The target was a bacterial DUF2971 domain-containing protein, modelled with this sequence: MNTPKFLFHYYERDNGPFRNITEHGLEKAESIQGQISKGFNSKRPDNYMDLRFSLEKRIKKQFISKGGKPNRDDPFYFTLGECDWAKSWYENPGVIKIPLTDFRSDHISFTYPDSMVSFQFYDQPKLATYRKNCNGQVFLLSEISDLINVYGLPTEEKSQTHESLKFDKYIEAQVWDHEIINEYKKQSKPNR

The starting design was a 63-residue minibinder: MSSAEEAAMIQLALLFLWSFLHYLYKSKDVSKEEKKEIKKAMKGVRKIYRKLFGDEGIPSSSG

Modelled complex:
């Protein structure tokens, strides 16, 4: 099975791309979350941003331990290859497609599947997306081909019983540098 | 379970529901009228999710 050669970022065109809520630090992220939640008057999850910030720190720490050289505290998120499931989330989707060869390998980490399922639910063997050798693990670019050969691409469709209900819809890439991101971000201004 | 862990479980549950609805929406056995109702449900799930967890995008916070 061939490794996809592109990273994809899907976004709501009206809001613009590459909006990581944690990029401004925990205090500001909590303020933004509070403003978003006001409309529902009292059901805002407490400390969710702490959990998200902690999750990103855990990924970064493991990435460094494997030779990663992150230049940011928070990453930019992509799917490895196209993902119709992720695109379908947006009413007016924008798409930014970047070749893997544009990135330094020590600036990019991967999780199988997305970082939330992999790192938040790493010890939940009864979940359909549990994979002992994937969950809670960071993978390097050099490891992705072998990972795909063993477990397949998560975005592959299947008409098997229950396979289409698996939650693992993509391999997530975390990009820990802004240089290439800034180049592509100039092309994707929000609509007015 | 802490309130943060409860929030993560709610987030996962909403994404499971989105995945199920997306699967149904793409099914060949679903009529055009049924697709309209599924789309309405998907819009509702997205609205609730964005209110609770932000509108920065589903891949940046989960699968």
């Amino acid at each position: 099975m061939n490794t996809p050669k592109f990273l994809f970022h899907y976004y709501e065109r009206d809001n613009g791309p590459f909006r990581n809520i944690t990029e401004h630090g925990l205090e500001k992220a909590e303020s933004i979350q509070g403003q978003i939640s006001k409309g529902f008057n009292s059901k805002r999850p407490d400390n969710y941003m702490d959990l998200r910030f902690s999750l990103e720190k855990r990924i970064k720490k493991q990435f460094i331990s494997k030779g990663g050289k992150p230049n940011r505290d928070d990453p930019f998120y992509f799917t490895l290859g196209e993902c119709d499931w992720a695109k379908s989330w947006y009413e007016n989707p924008g798409v930014i497609k970047i070749p893997l060869t544009d990135f330094r390998s020590d600036h990019i980490s991967f999780t199988y599947p997305d970082s939330m399922v992999s790192f938040q639910f790493y010890d939940q063997p009864k979940l359909a997306t549990y994979r002992k050798n994937c969950n809670g693990q960071v993978f390097l670019l050099s490891e992705i081909s072998d990972l795909i050969n063993v477990y397949g691409l998560p975005t592959e469709e299947k008409s098997q019983t229950h396979e289409s209900l698996k939650f693992d819809k993509y391999i997530e890439a975390q990009v820990w540098d802004h240089e290439i991101i800034n180049e592509y971000k100039k092309q994707s201004k929000p609509n007015r | 379970m802490s309130s943060a862990e409860e929030a993560a479980m709610i987030q996962l549950a909403l994404l499971f529901l989105w995945s199920f609805l997306h699967y149904l929406y793409k099914s060949k056995d679903v009529s055009k009228e049924e697709k309209k109702e599924i789309k309405k449900a998907m819009k509702g799930v997205r609205k609730i999710y964005r209110k609770l967890f932000g509108d920065e995008g589903i891949p940046s916070s989960s699968g």

At the starting site, the binder's first helix lay against target Y48, W85, W89, F121 and F167. Its second helix met target F40, W89 and E91, and its C-terminal loop reached target R19, Y77 and Y170. All structures and outcomes described here were computed rather than measured.

The first step was F20M, which was predicted to bind about as well as the starting design. In the first helix, F20 had rested against target L165, whereas the more flexible methionine only grazed it. Close packing there appeared to matter little, and F20 was retained.

The L12A+K51F variant was predicted to be about as good a binder as the running best. Shortening L12 in the first helix preserved its contact with target F121 but lost target F167. In the second helix, F51 kept the lysine's contact with target F40, added I36 and S37, and hydrogen-bonded through its backbone to target Q33. The pose shifted, and binder A4 and M9 lost packing. Gains and losses may have cancelled, and neither mutation was kept.

Wait—the figures belong with their steps, so the two steps above are shown in order here.

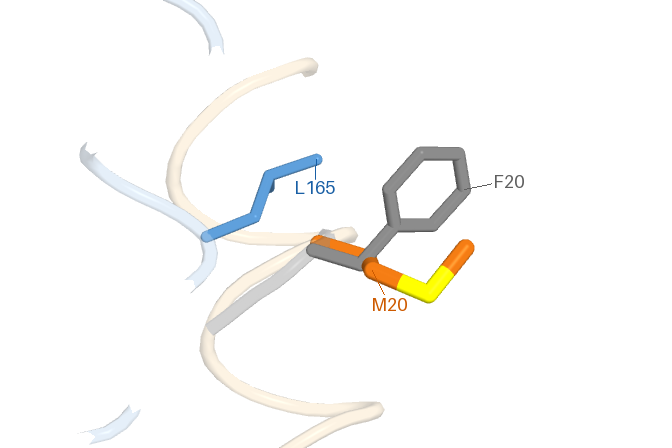
F20M beside target L165, with the old side chain in gray, the new one in orange and the target in blue. Only one of the repeated predictions is pictured each time, with dashes for its possible hydrogen bonds; the text goes by what most predictions agree on, which may be fewer bonds.



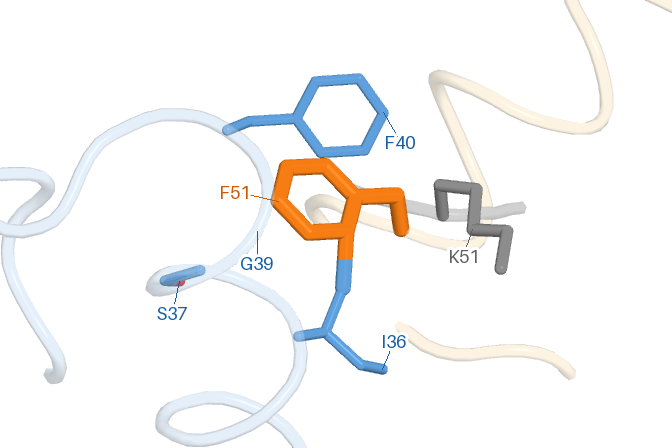
K51F with target I36, S37, G39 and F40.

With L15R, the modelled complex seemed more tightly bound. L15, in the first helix, had lain against target W85 and F167. In a shifted pose, arginine still touched W85, but also formed a salt bridge with target D114 and a hydrogen bond to the F167 backbone. Its aliphatic stem probably stood in for leucine while its charged tip reached polar partners that leucine could not use. This variant became the running best.

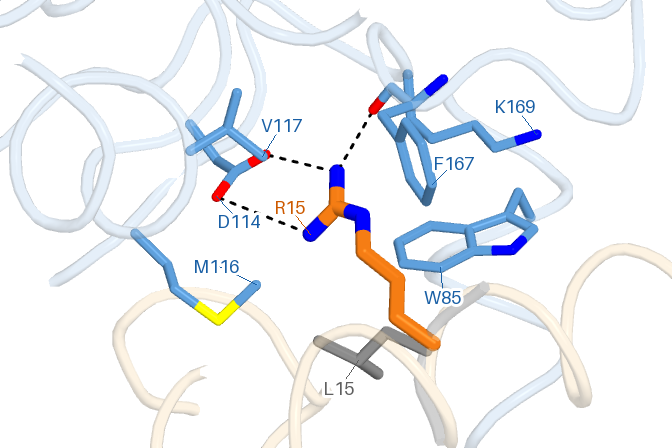
L15R among target W85, D114, M116 and F167.

According to the prediction, E56G made the binder no better or worse at holding the target. The loop glutamate had formed a salt bridge with target R19 and hydrogen bonds with target N15 and W89, while glycine had no consistent partner. Binder E6, A7 and I10 gained contacts with target Y48, which may have compensated. E56 stayed.

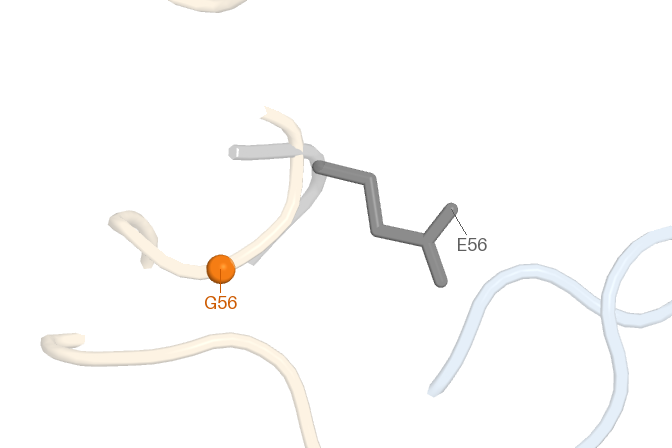
E56G, with the old binder laid onto the new pose and no target residue near enough to draw.

R15V+K51F was predicted to bind less tightly than the running best. Valine touched target W85 and F167, as leucine had, but gave up the D114 salt bridge and the hydrogen bond to the F167 backbone. F51 lost target F40 and only brushed I36. The two effects were not separated, although the decline was consistent with the earlier benefit of arginine at position 15. The pair was discarded.

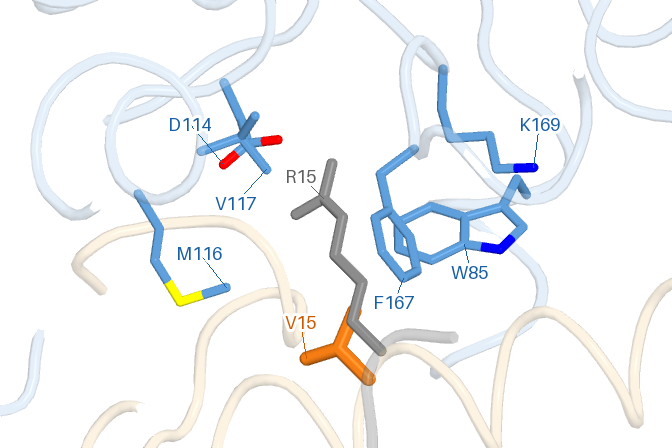
R15V among target W85, D114, M116 and F167.

Versus the running best, W18F bound about equally well in the model. W18, in the first helix, had contacted target W85, S88 and W89 and hydrogen-bonded to S88. Phenylalanine kept the S88 and W89 packing but lost the rest, while binder L52 gained contact with target F40. A smaller aromatic ring thus seemed tolerable, but the mutation was not adopted.

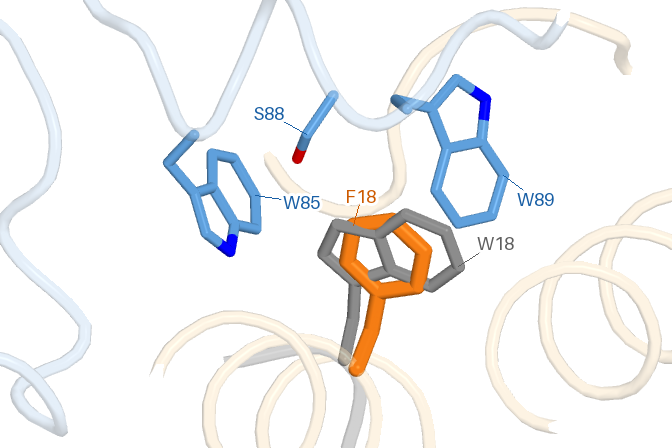
W18F beside target W85, S88 and W89.

The W18Y+S60M variant was predicted to be a stronger binder than the running best. Tyrosine lay against target W85 and W89 and hydrogen-bonded to both the side chain and backbone of target S88. In the loop, S60 had touched target D114 and hydrogen-bonded to Y170. Methionine instead nestled among target Y10, F78 and Y170, bonding to Y170 through its backbone. Both a polar ring near S88 and a longer nonpolar chain among aromatics were plausible contributors, but neither was tested alone. The two were carried forward together.

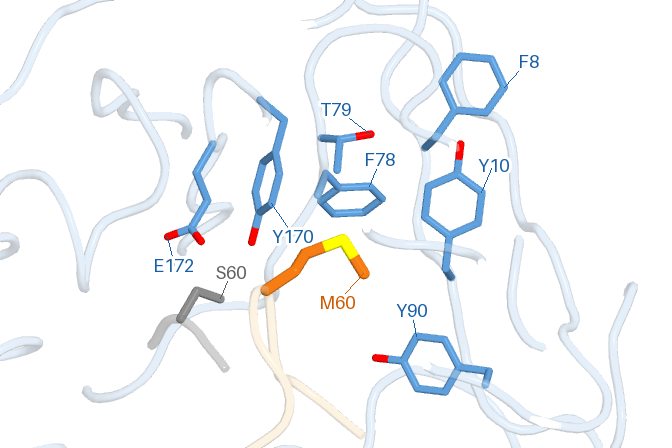
S60M among target Y10, F78, Y90 and Y170, with the old binder laid onto the new pose.

With S62D, the predicted complex seemed about as tightly bound. Near the end of the loop, serine had touched target N20. Aspartate added contact with target I21, a backbone hydrogen bond with target R19 and a salt bridge with target R52. It also lay close to the target's own E56, where repulsion between negative charges may have offset those gains. S62 was retained.

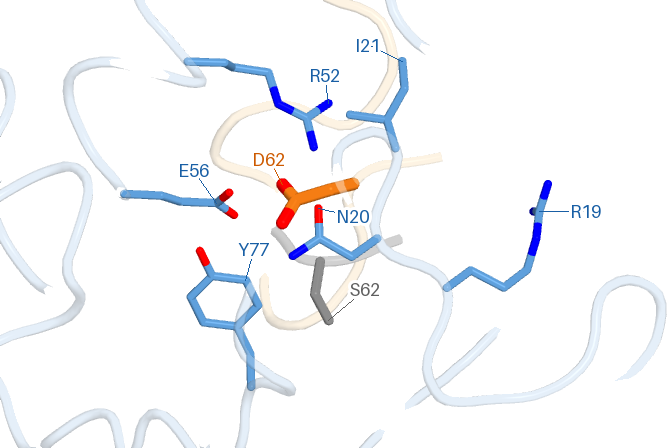
S62D near target R19, N20, I21, R52 and E56, with the old binder laid onto the new pose.

According to the prediction, L12V left the binder's hold on the target essentially unchanged. Valine preserved leucine's contacts with target F121 and F167 and added target L127. This hydrophobic patch apparently accepted either branched side chain, and L12 stayed.

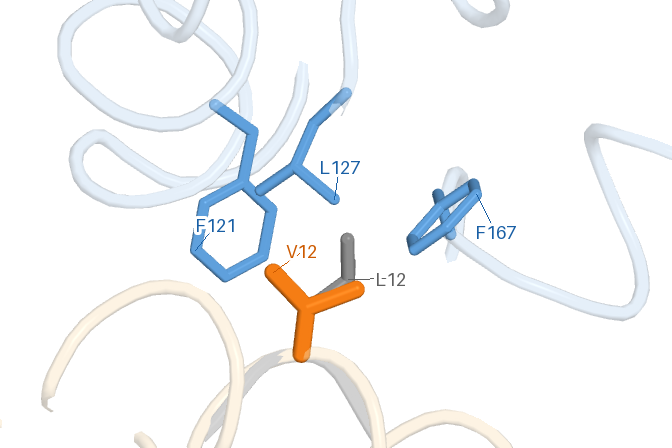
L12V against target F121, L127 and F167.

M60Y+S62L was computed to bind roughly as tightly as the running best. Y60 kept target Y10 and Y170, exchanged F78 for Y77 and A86, and hydrogen-bonded to the Y10 backbone. L62 only skimmed target N20 and I21, where serine had packed against N20. The result suggested that the aromatic pocket could accommodate another large side chain at position 60, but neither mutation was kept.

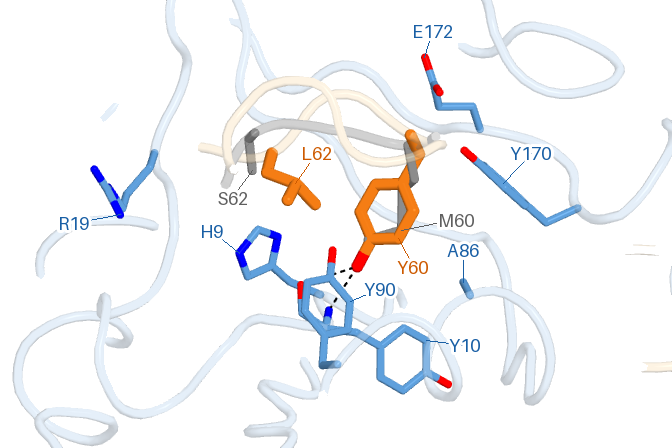
M60Y+S62L with target H9, Y10, R19, A86 and Y170.

Versus the running best, R46P+E56M was predicted to bind worse. R46, in the second helix, had formed a salt bridge with target E91 and a hydrogen bond to the target S88 backbone. Proline offered only packing, against target W85, S88 and W89. Loop position 56 made glancing contacts before and after. The pose shifted, and binder Y18 lost its hydrogen bonds to S88. Lost polar interactions and proline's tendency to disrupt helices offered a plausible explanation, though the mutations were not separated. Both were dropped.

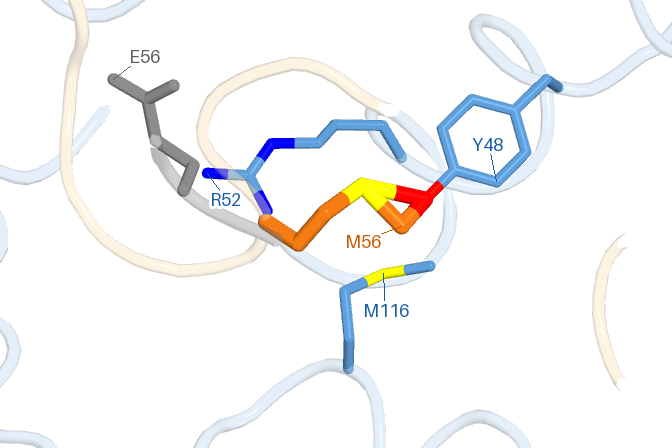
E56M near target Y48, R52 and M116, with the old binder laid onto the new pose.

The F53V variant was predicted to be a stronger binder than the running best. At the end of the second helix, valine kept the contact with target Y48, while the backbone hydrogen bond at this position moved from target R44 to Q33. As the pose shifted, binder R15 met target F121, binder R50 met target I36, and binder K43 formed a salt bridge with target E91. Binder Y49 and R50 lost contacts with target W89. The smaller side chain may have let the whole binder settle more favorably, and F53V was carried forward.

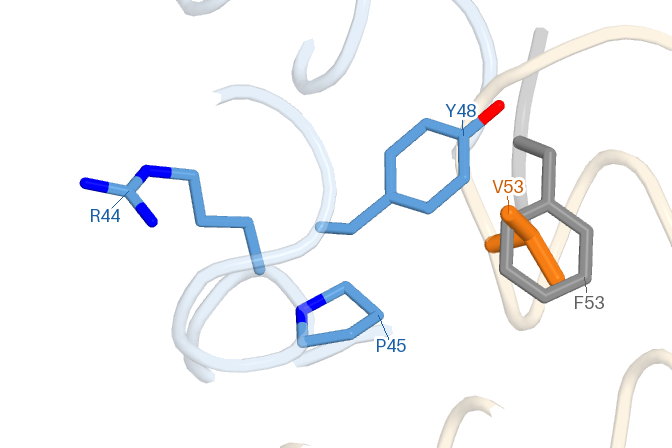
F53V beside target R44, P45 and Y48.

With S61G, the modelled complex seemed more loosely bound. The loop serine had rested against target Y11 and Y90, with a backbone hydrogen bond to Y90. Glycine made only faint contacts elsewhere. Binder P59 also lost target M116, and binder M60 lost target H9 and Y10. Added flexibility probably unsettled this stretch of the loop, and S61 was retained.

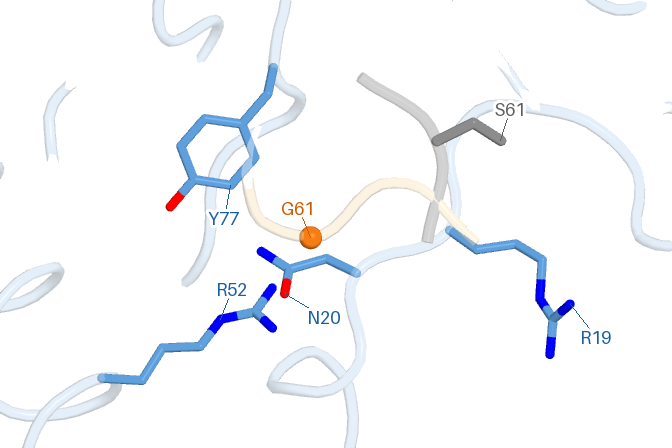
S61G near target R19, N20, R52 and Y77, with the old binder laid onto the new pose.

According to the prediction, S19M made the binder far worse at holding the target. S19, in the first helix, had hydrogen-bonded to target W85. Methionine lost that bond and lay against target L165, K166, F167 and K169, while binder Y18 lost its packing on target S88. Despite the new contacts, the position appeared to suit a small hydrogen-bonding residue much better. The mutation was discarded.

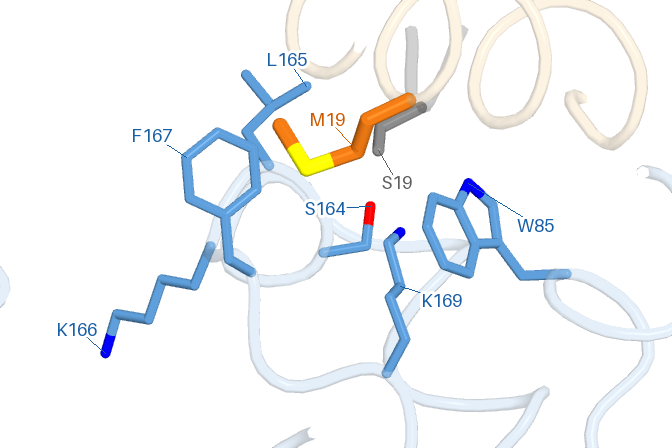
S19M among target W85, L165, K166, F167 and K169.

Taken alone, H22F was predicted to bind less tightly than the running best. H22, also in the first helix, had touched target W85 and hydrogen-bonded to target D84. Phenylalanine contacted both, along with target S88, but could not supply that bond. The pose shifted, taking binder Q11 and R15 off target F121. A nonpolar ring was probably a poor partner for the carboxylate, and H22 stayed.

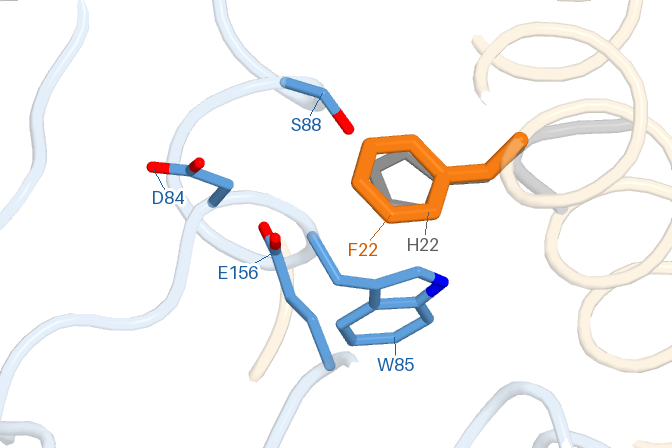
H22F beside target D84, W85, S88 and E156.

The best design overall carried L15R+W18Y+F53V+S60M. It had a confidently modelled interface and was predicted to bind far better than the starting design.

Its sequence was: MSSAEEAAMIQLALRFLYSFLHYLYKSKDVSKEEKKEIKKAMKGVRKIYRKLVGDEGIPMSSG

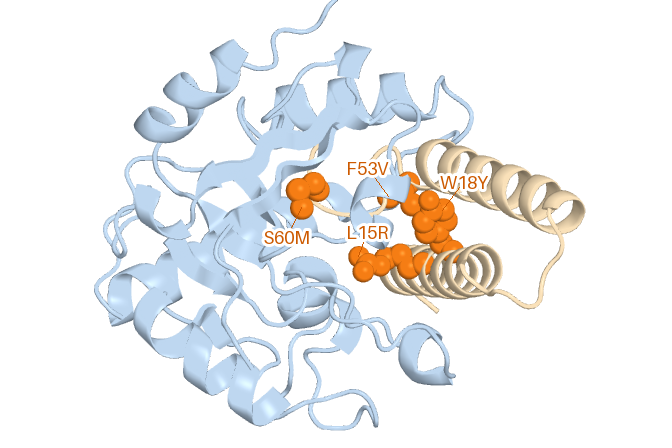
The final complex, with the target in pale blue, the binder in pale orange and the side chains that differ from the start as orange spheres.

Overall, the predictions favored a first helix that combined packing with well-placed polar groups: arginine at 15 for target D114, a small hydrogen-bonding residue at 19 for target W85, and histidine at 22 for target D84. Position 18 accepted several aromatic rings against target S88 and W89, and positions 12 and 20 tolerated other hydrophobic residues. In the second helix, the favored design had compact valine at 53 against target Y48 and kept arginine at 46 for target E91. In the loop, it placed a large side chain at 60 among target Y10, F78 and Y170, with serine at 61 against target Y90.

The predictions argued against nonpolar replacements at binder positions 15, 22 and especially 19, against glycine at 61 and, less certainly, against proline at 46. Extra contacts alone did not ensure better predicted binding, particularly where they displaced a hydrogen bond or brought like charges together.